Target, a DUF1569 domain-containing protein from Flavobacteriaceae: MPRDILAKLKEDTPAAWGMMTPQHMLEHLEMSYRIAAGQIQDFEIVTPLEYIEKVRETLWNYQPMPKNYGFPLLPKDKLADLKHENLDTAKKQLLEARKAYLQFFRENPNATTKNAVFGEPSKFEWELLERKHINHHFEQFGLW

Starting design, a 64-residue minibinder: MRRRRRRLTREERELRAILASALGFFFFLLEEILRTDGSSSEERREEVERARERFKRLLNRRFN

A model of the two together, with the target as the first chain:
């Protein structure tokens, strides 16, 4: 994740879709990396057992994440709380979370960690997911 | 079960955000899987709606 691309992101950079602000998006990506690194694992897998394998198969296709796939269980006017003081802090914390994720799997290449949708993806499956996730949100904010 | 709105801790709000985001994505994938498996449009809507209502109730119980 290049620092030069994150430097383009300003507090008022508009999203092409959805209701996230730039900082909400960065903190959402940070959380994904910390989950992948095993730092946040106190949650349940929501995908029923009979669908886990088919759901994981979608990581292996070239389809991007869908735009506006919906968050219908919570009101759109209730974005997640921001954790960080400002956008620059959120950028730093995202870079740190990605470093921790890469280090975790460098040290534990055969480990799995829990994902609420995909069950227990492997290192490579996490890489596929995080690539789709980054592409989606960077496109969302015009970063590439 | 009677639902009461209580104040959530920061950690509980983060967990709710994780699960709600995951569920939204899961419902999209479920619809695609069912379509690929040959389910009719009506069958897909019914199955996804049942899943949505079930998890809506689970989230309310967990966080209220």
């Amino acid at each position: 994740m290049p620092r030069d691309i994150l430097a383009k992101l300003k507090e008022d950079t508009p999203a092409a879709w959805g209701m996230m602000t730039p900082q909400h998006m960065l903190e959402h990506l940070e959380m994904s990396y910390r989950i992948a690194a095993g730092q946040i694992q106190d949650f349940e897998i929501v995908t029923p057992l009979e669908y886990i394998e088919k759901v994981r198969e979608t990581l292996w296709n070239y389809q991007p994440m869908p735009k506006n796939y919906g968050f219908p269980l919570l009101p759109k006017d209730k974005l997640a709380d921001l954790k960080h003081e400002n956008l620059d802090t959120a950028k730093k914390q995202l870079l740190e979370a990605r470093k921790a994720y890469l280090q975790f799997f460098r040290e534990n290449p055969n480990a799995t960690t829990k994902n609420a949708v995909f069950g227990e993806p492997s290192k490579f499956e996490w890489e596929l997911l995080e690539r789709k996730h980054i592409n989606h949100h960077f496109e969302q904010f015009g970063l590439w | 079960m009677r639902r009461r709105r209580r104040r959530l801790t920061r950690e509980e709000r983060e967990l709710r955000a994780i699960l709600a985001s995951a569920l939204g994505f899961f419902f999209f994938l479920l619809e695609e899987i069912l379509r690929t498996d040959g389910s009719s449009s009506e069958e897909r809507r019914e199955e996804v709606e049942r899943a949505r209502e079930r998890f809506k109730r689970l989230l309310n119980r967990r966080f209220n």

The site combines helices and loops, with hydrophobic target residues such as Met31, Val46, Leu73, Leu74 and Phe118 bordered by charged ones such as Glu44, Lys54 and Asp81. The binder lays its first helix across this surface, and its second helix adds contacts near the target's Glu44, Val46 and Leu73. All structures and binding outcomes here are computed, and none has been checked by experiment. Each trial is compared with the reference, the best design up to that point.

## Trial 1: position 16

R16L is predicted to improve binding. The binder's Arg16 only grazes the target's Leu74, whereas leucine settles against it, probably because a compact nonpolar side chain suits this neighbor better than a long charged one. Elsewhere, binder Ala22 gains contact with target Val46, and binder Arg62 forms a salt bridge with target Asp42. The swap enters the reference.

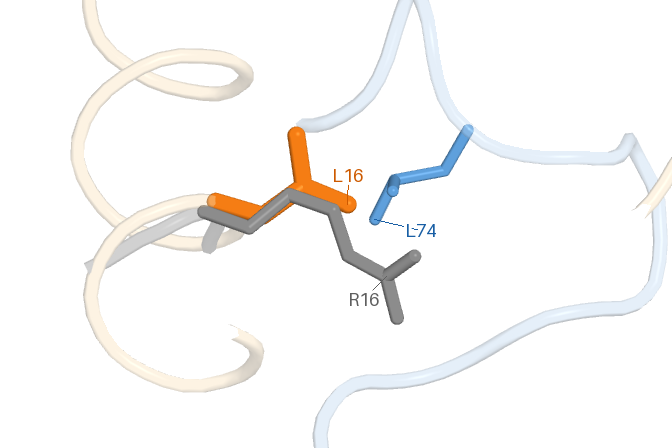
R16L beside the target's Leu74, with the old side chain gray, the new one orange and target residues blue. The close-ups each come from a single predicted structure, whose polar contacts are dashed; the text follows the consensus of the predictions, so the two can differ.

## Trial 2: positions 24 and 55

With G24N and F55A, predicted affinity is higher. Binder Gly24 has little contact with the target, but asparagine rests against target Pro72 and hydrogen-bonds to the backbone of Leu73. Binder Ala55 gives up the phenylalanine's contact with target Val46. The new hydrogen bond plausibly outweighs that loss, though neither swap is tested alone. Both are carried forward.

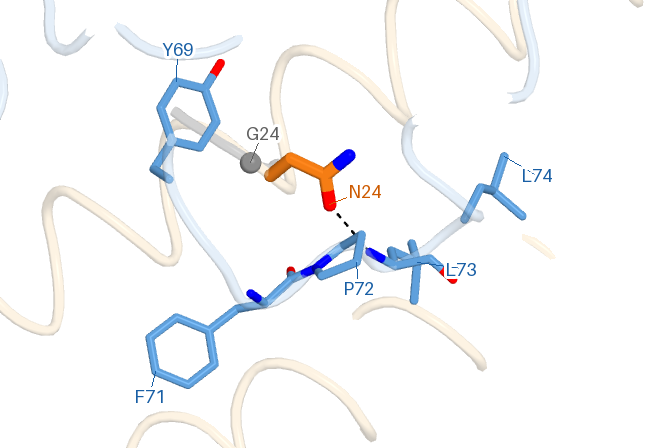
G24N with the target's Tyr69, Phe71, Pro72, Leu73 and Leu74.

## Trial 3: positions 18 and 22

I18V with A22E is predicted to destabilize the complex severely. In the reference, binder Ile18 brushes a hydrophobic patch around target Met31, and binder Ala22 sits against target Ala116. The variant cannot be placed reliably, so its contacts are unknown. Fitting a larger, charged side chain into the alanine's space may be difficult in this setting. Neither swap is kept.

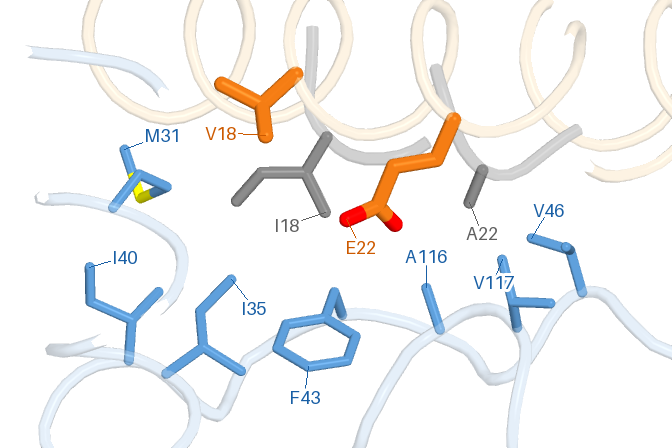
A22E and I18V, laid onto the earlier design's pose, near the target's Met31, Ile35, Ala116 and Val117.

## Trial 4: positions 13 and 22

Combining R13Q and A22E makes predicted affinity much lower. Again, no dependable binding arrangement emerges. Glutamine cannot keep binder Arg13's salt bridge with target Asp81, but the A22E shared with trial 3 is also a suspect. The reference stands.

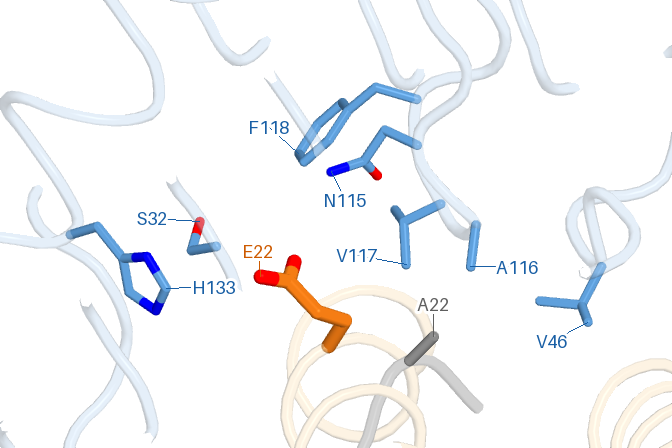
A22E among the target's Ser32, Asn115, Ala116, Val117 and His133.

## Trial 5: positions 22 and 58

A22E with L58A is predicted to impair binding greatly. Binder Glu22 hydrogen-bonds to target His133, while position 58 stays marginal to the interface. However, binder Phe25 loses target Tyr69 and Val117, binder Leu15 moves from target Phe43 to Ile40, and binder Glu14 approaches the like-charged target Glu27. The hydrogen bond seems not to pay for the rearrangement here, and the pair is discarded.

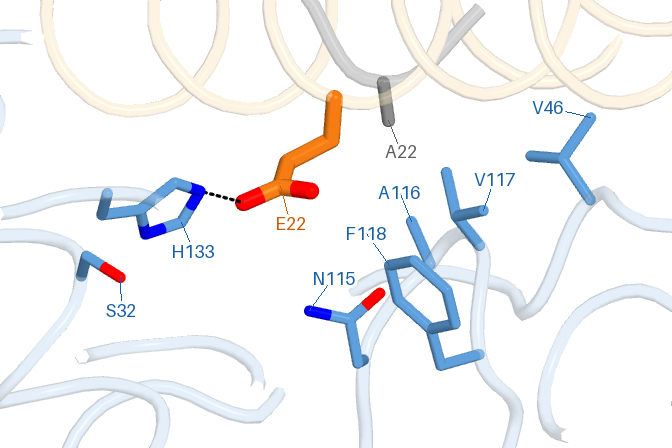
A22E with the target's Asn115, Val117, Phe118 and His133.

## Trial 6: positions 29 and 58

Predicted affinity decreases sharply with L29Q and L58P. Binder Leu29 touches target Thr58 and Phe118, and the more polar glutamine keeps only Thr58. Proline, which lacks a backbone NH, may distort the second helix, where binder Arg62 loses its salt bridge with target Glu44. Either swap could be responsible, and neither is retained.

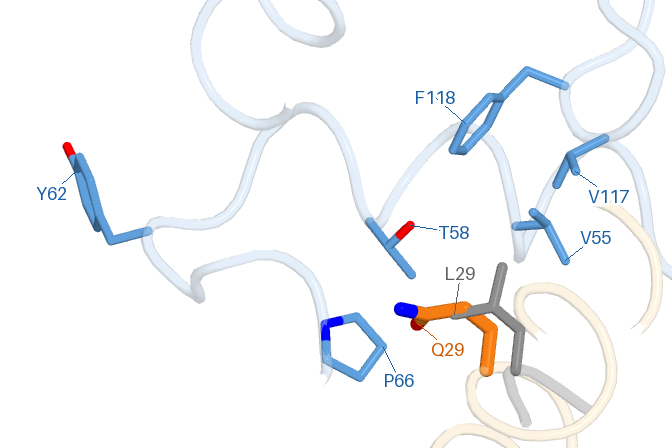
L29Q near the target's Val55, Thr58 and Phe118.

## Trial 7: positions 10, 27 and 28

R10Q, F27Y and F28Y leave predicted affinity about the same. Binder position 10 loses a faint contact with target Lys83. The binder's ring at 27 moves from target Phe71 to Leu73, and the one at 28 keeps Pro66 but loses Tyr69. The added hydroxyls bring no evident benefit, and the reference is unchanged.

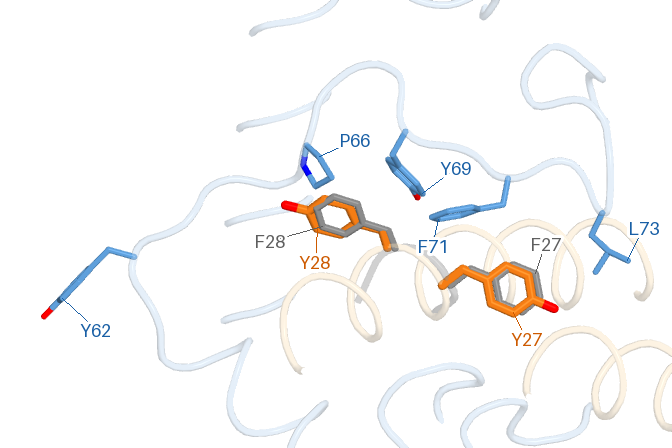
F28Y and F27Y beside the target's Pro66, Tyr69, Phe71 and Leu73.

## Trial 8: positions 18, 22 and 51

Together, I18V, A22E and A51M are predicted to stabilize the complex. The pose shifts: binder Val18 lies against target His28 and Met31, and binder Glu22 hydrogen-bonds to target His133. Binder Met51 reaches target Pro48, where alanine had no lasting contact.

This variant differs from trial 3 only by A51M, so methionine makes the difference in this combination. The contact losses at binder Leu15 and Phe25 seen in trial 5 recur, which suggests that an extra hydrophobic foothold on the second helix makes an arrangement with Glu22 worthwhile. All three swaps join the reference.

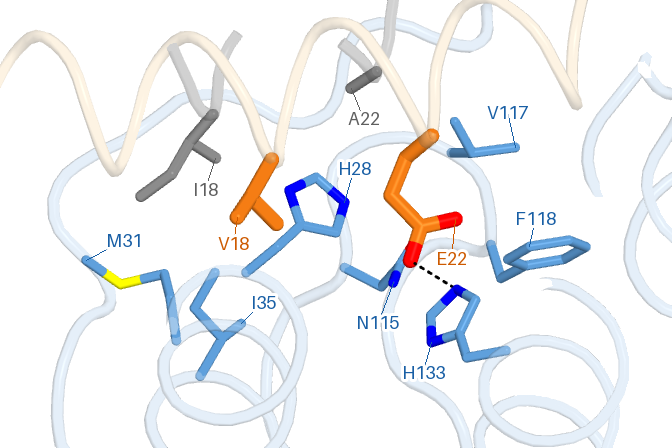
A22E and I18V with the target's His28, Met31, Asn115 and His133.

## Trial 9: positions 13 and 54

R13A plus R54A is predicted to diminish binding substantially. Binder position 13 only skims target Ala80, before and after. Binder Arg54, however, hydrogen-bonds to the backbone of target Val46 and leans on Pro48, and alanine does neither. Nearby, binder Glu47 loses target Tyr51, and binder Arg50 loses its salt bridge with target Glu50. R54A is the likelier cause, though it is not isolated. Both swaps are dropped.

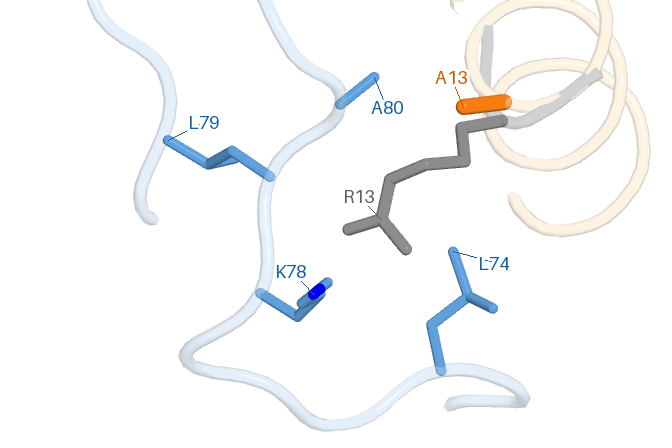
R13A near the target's Leu74, Lys78, Leu79 and Ala80.

## Trial 10: positions 25 and 50

F25R and R50E make predicted affinity far lower. No reliable pose is found, so only the old contacts offer clues. Binder Phe25 nestles among target Met65, Pro66, Phe118 and Lys132, a setting likely to disfavor a positive charge. R50E turns the binder's salt bridge partner for target Glu50 into a like charge. Both could hurt, and the reference remains.

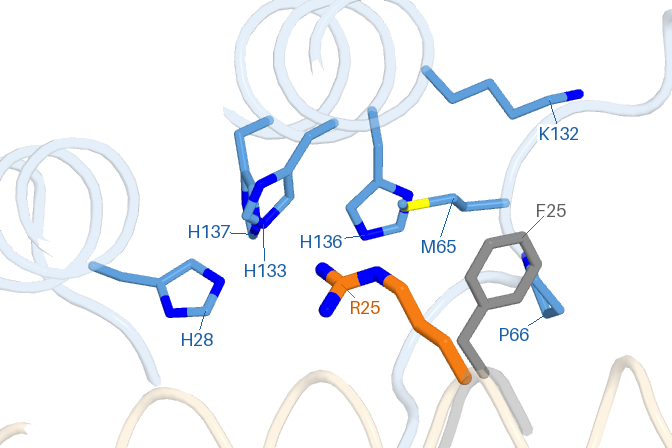
F25R near the target's Met65, Pro66, Lys132 and His133.

## Trial 11: position 10

R10Y makes no appreciable difference to predicted affinity. Tyrosine preserves the binder's contact with target Asp81, while both the contact with target Lys83 and the nearby like charge disappear. These effects may cancel or simply be small. The swap is not adopted.

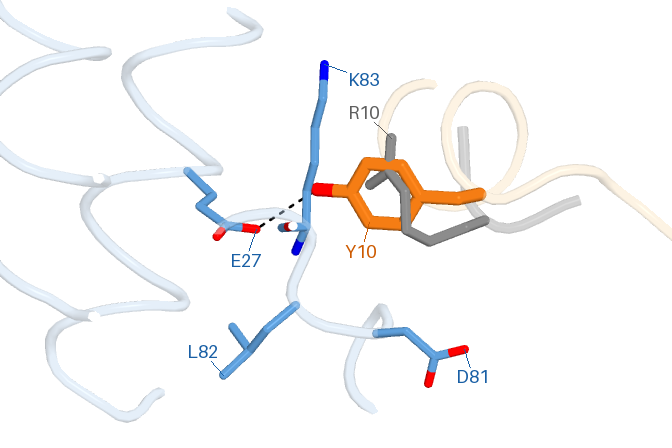
R10Y with the target's Glu27, Asp81, Leu82 and Lys83.

## Trial 12: positions 13 and 58

R13Q with L58A is predicted to boost binding. Where binder Arg13 only skimmed target Ala80, glutamine fits against Ala80 and Asp81 and hydrogen-bonds to Asp81, including its backbone. Binder Ala58 loosens the contact with target Val46. Binder Glu11 gains a salt bridge with target Arg34, and binder Glu14 a hydrogen bond with target His28.

The glutamine's bonds are a plausible source of the gain, but the swaps are not separated. Each appeared earlier in an unfavorable pair, so their value seems to depend on context. Both pass into the reference.

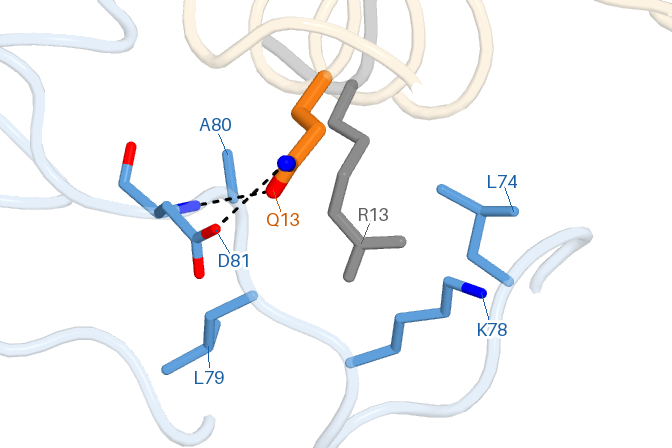
R13Q beside the target's Leu79, Ala80 and Asp81.

## Trial 13: position 10

Predicted affinity holds steady with R10N. Asparagine keeps the binder's contact with target Asp81 and adds a hydrogen bond to the backbone of target Leu82. Such a bond may be worth little if it merely replaces one to water. The reference keeps arginine.

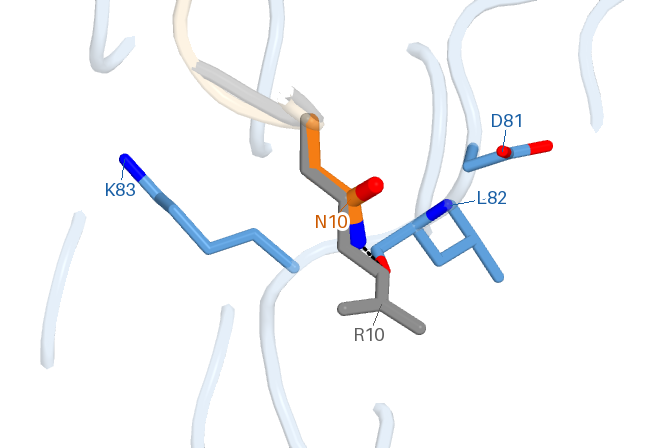
R10N with the target's Asp81, Leu82 and Lys83.

## Trial 14: positions 22 and 26

E22R and F26W are predicted to impair binding. Binder Glu22 hydrogen-bonds to target Asn115 and His133, whereas arginine turns to target Ser32, Trp126 and Glu130, forming a salt bridge with the last. Binder Trp26 keeps the phenylalanine's partners and adds target Tyr51, but binder Glu47 loses Tyr51 and binder Phe25 loses target Lys132. The larger side chains may disturb the fit, with the blame unresolved. Neither is kept.

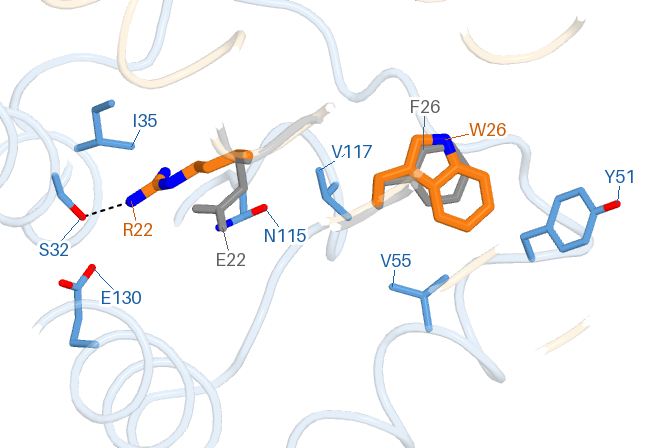
E22R and F26W among the target's Ser32, Tyr51, Val55, Asn115 and Glu130.

## Trial 15: positions 25 and 52

With F25Y and R52I, predicted affinity is essentially unchanged. Binder Tyr25 retains target Met65, Pro66 and Phe118 but loses Pro64 and Lys132. Binder Ile52 trades the arginine's backbone hydrogen bond with target Phe71 for contact with Pro72. New contacts from binder Asn24 and Phe27 along that loop may compensate. The reference stays.

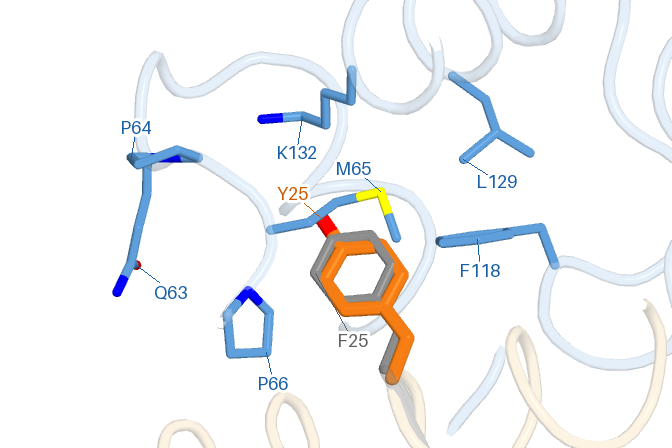
F25Y with the target's Pro64, Met65, Pro66, Phe118 and Lys132.

## Trial 16: position 62

R62K leaves predicted affinity at about the same level. Lysine reproduces binder Arg62's salt bridge and backbone hydrogen bond with target Asp42, suggesting that either positive side chain serves. The swap is not carried forward.

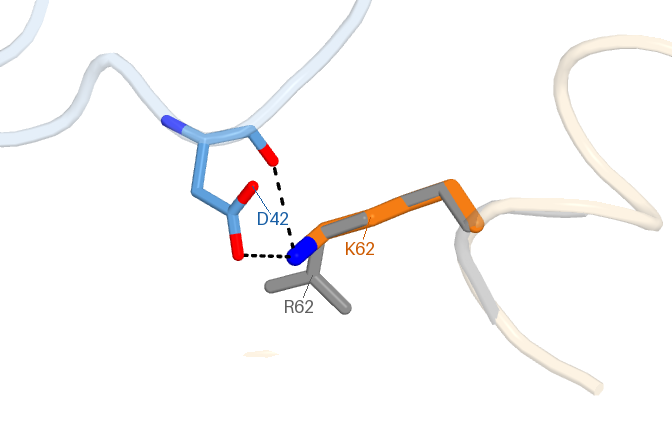
R62K beside the target's Asp42.

## The resulting design

The best design comes from trial 12 and carries R13Q, R16L, I18V, A22E, G24N, A51M, F55A and L58A. Its predicted affinity is much higher than the starting design's, and its interface is modelled with confidence.

Final sequence: MRRRRRRLTREEQELLAVLASELNFFFFLLEEILRTDGSSSEERREEVERMRERAKRALNRRFN

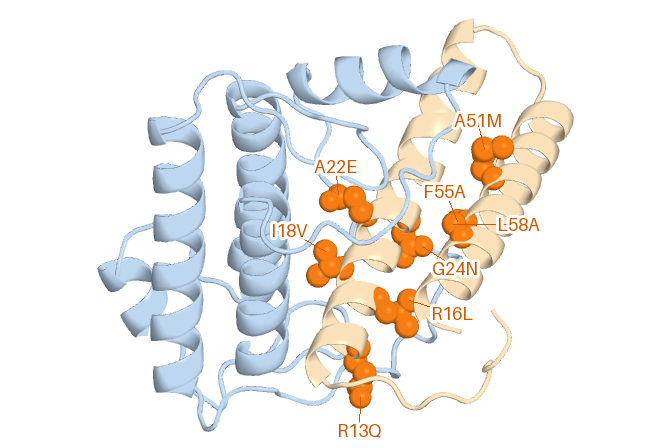
The whole final complex, with the target pale blue, the binder pale orange and side chains that differ from the start as orange spheres.

## What the predictions favor

The predictions favor a largely hydrophobic first helix: leucine at binder position 16 against target Leu74, an aromatic ring at 25 by target Met65, Pro66 and Phe118, and the retained Phe26 and Leu29 near target Val55 and Thr58. Polar binder residues fit where they find partners, as Gln13 does with target Asp81 and Asn24 with the backbone of target Leu73. Binder Glu22 engages target Asn115 and His133, but is favored only in designs that also have Val18 and Met51, the latter against target Pro48.

On the second helix, the favored designs keep Arg54 at the backbone of target Val46, Arg50 opposite target Glu50, and a positive residue at 62 for target Asp42. Binder position 10 tolerates varied side chains, and alanine is accommodated at 55 and 58.

The predictions argue against arginine at binder position 25, glutamine at 29, glutamate at 50, alanine at 13 or 54, proline at 58, and arginine at 22 with tryptophan at 26. These all come from paired swaps, so each is a caution whose individual cost is unknown.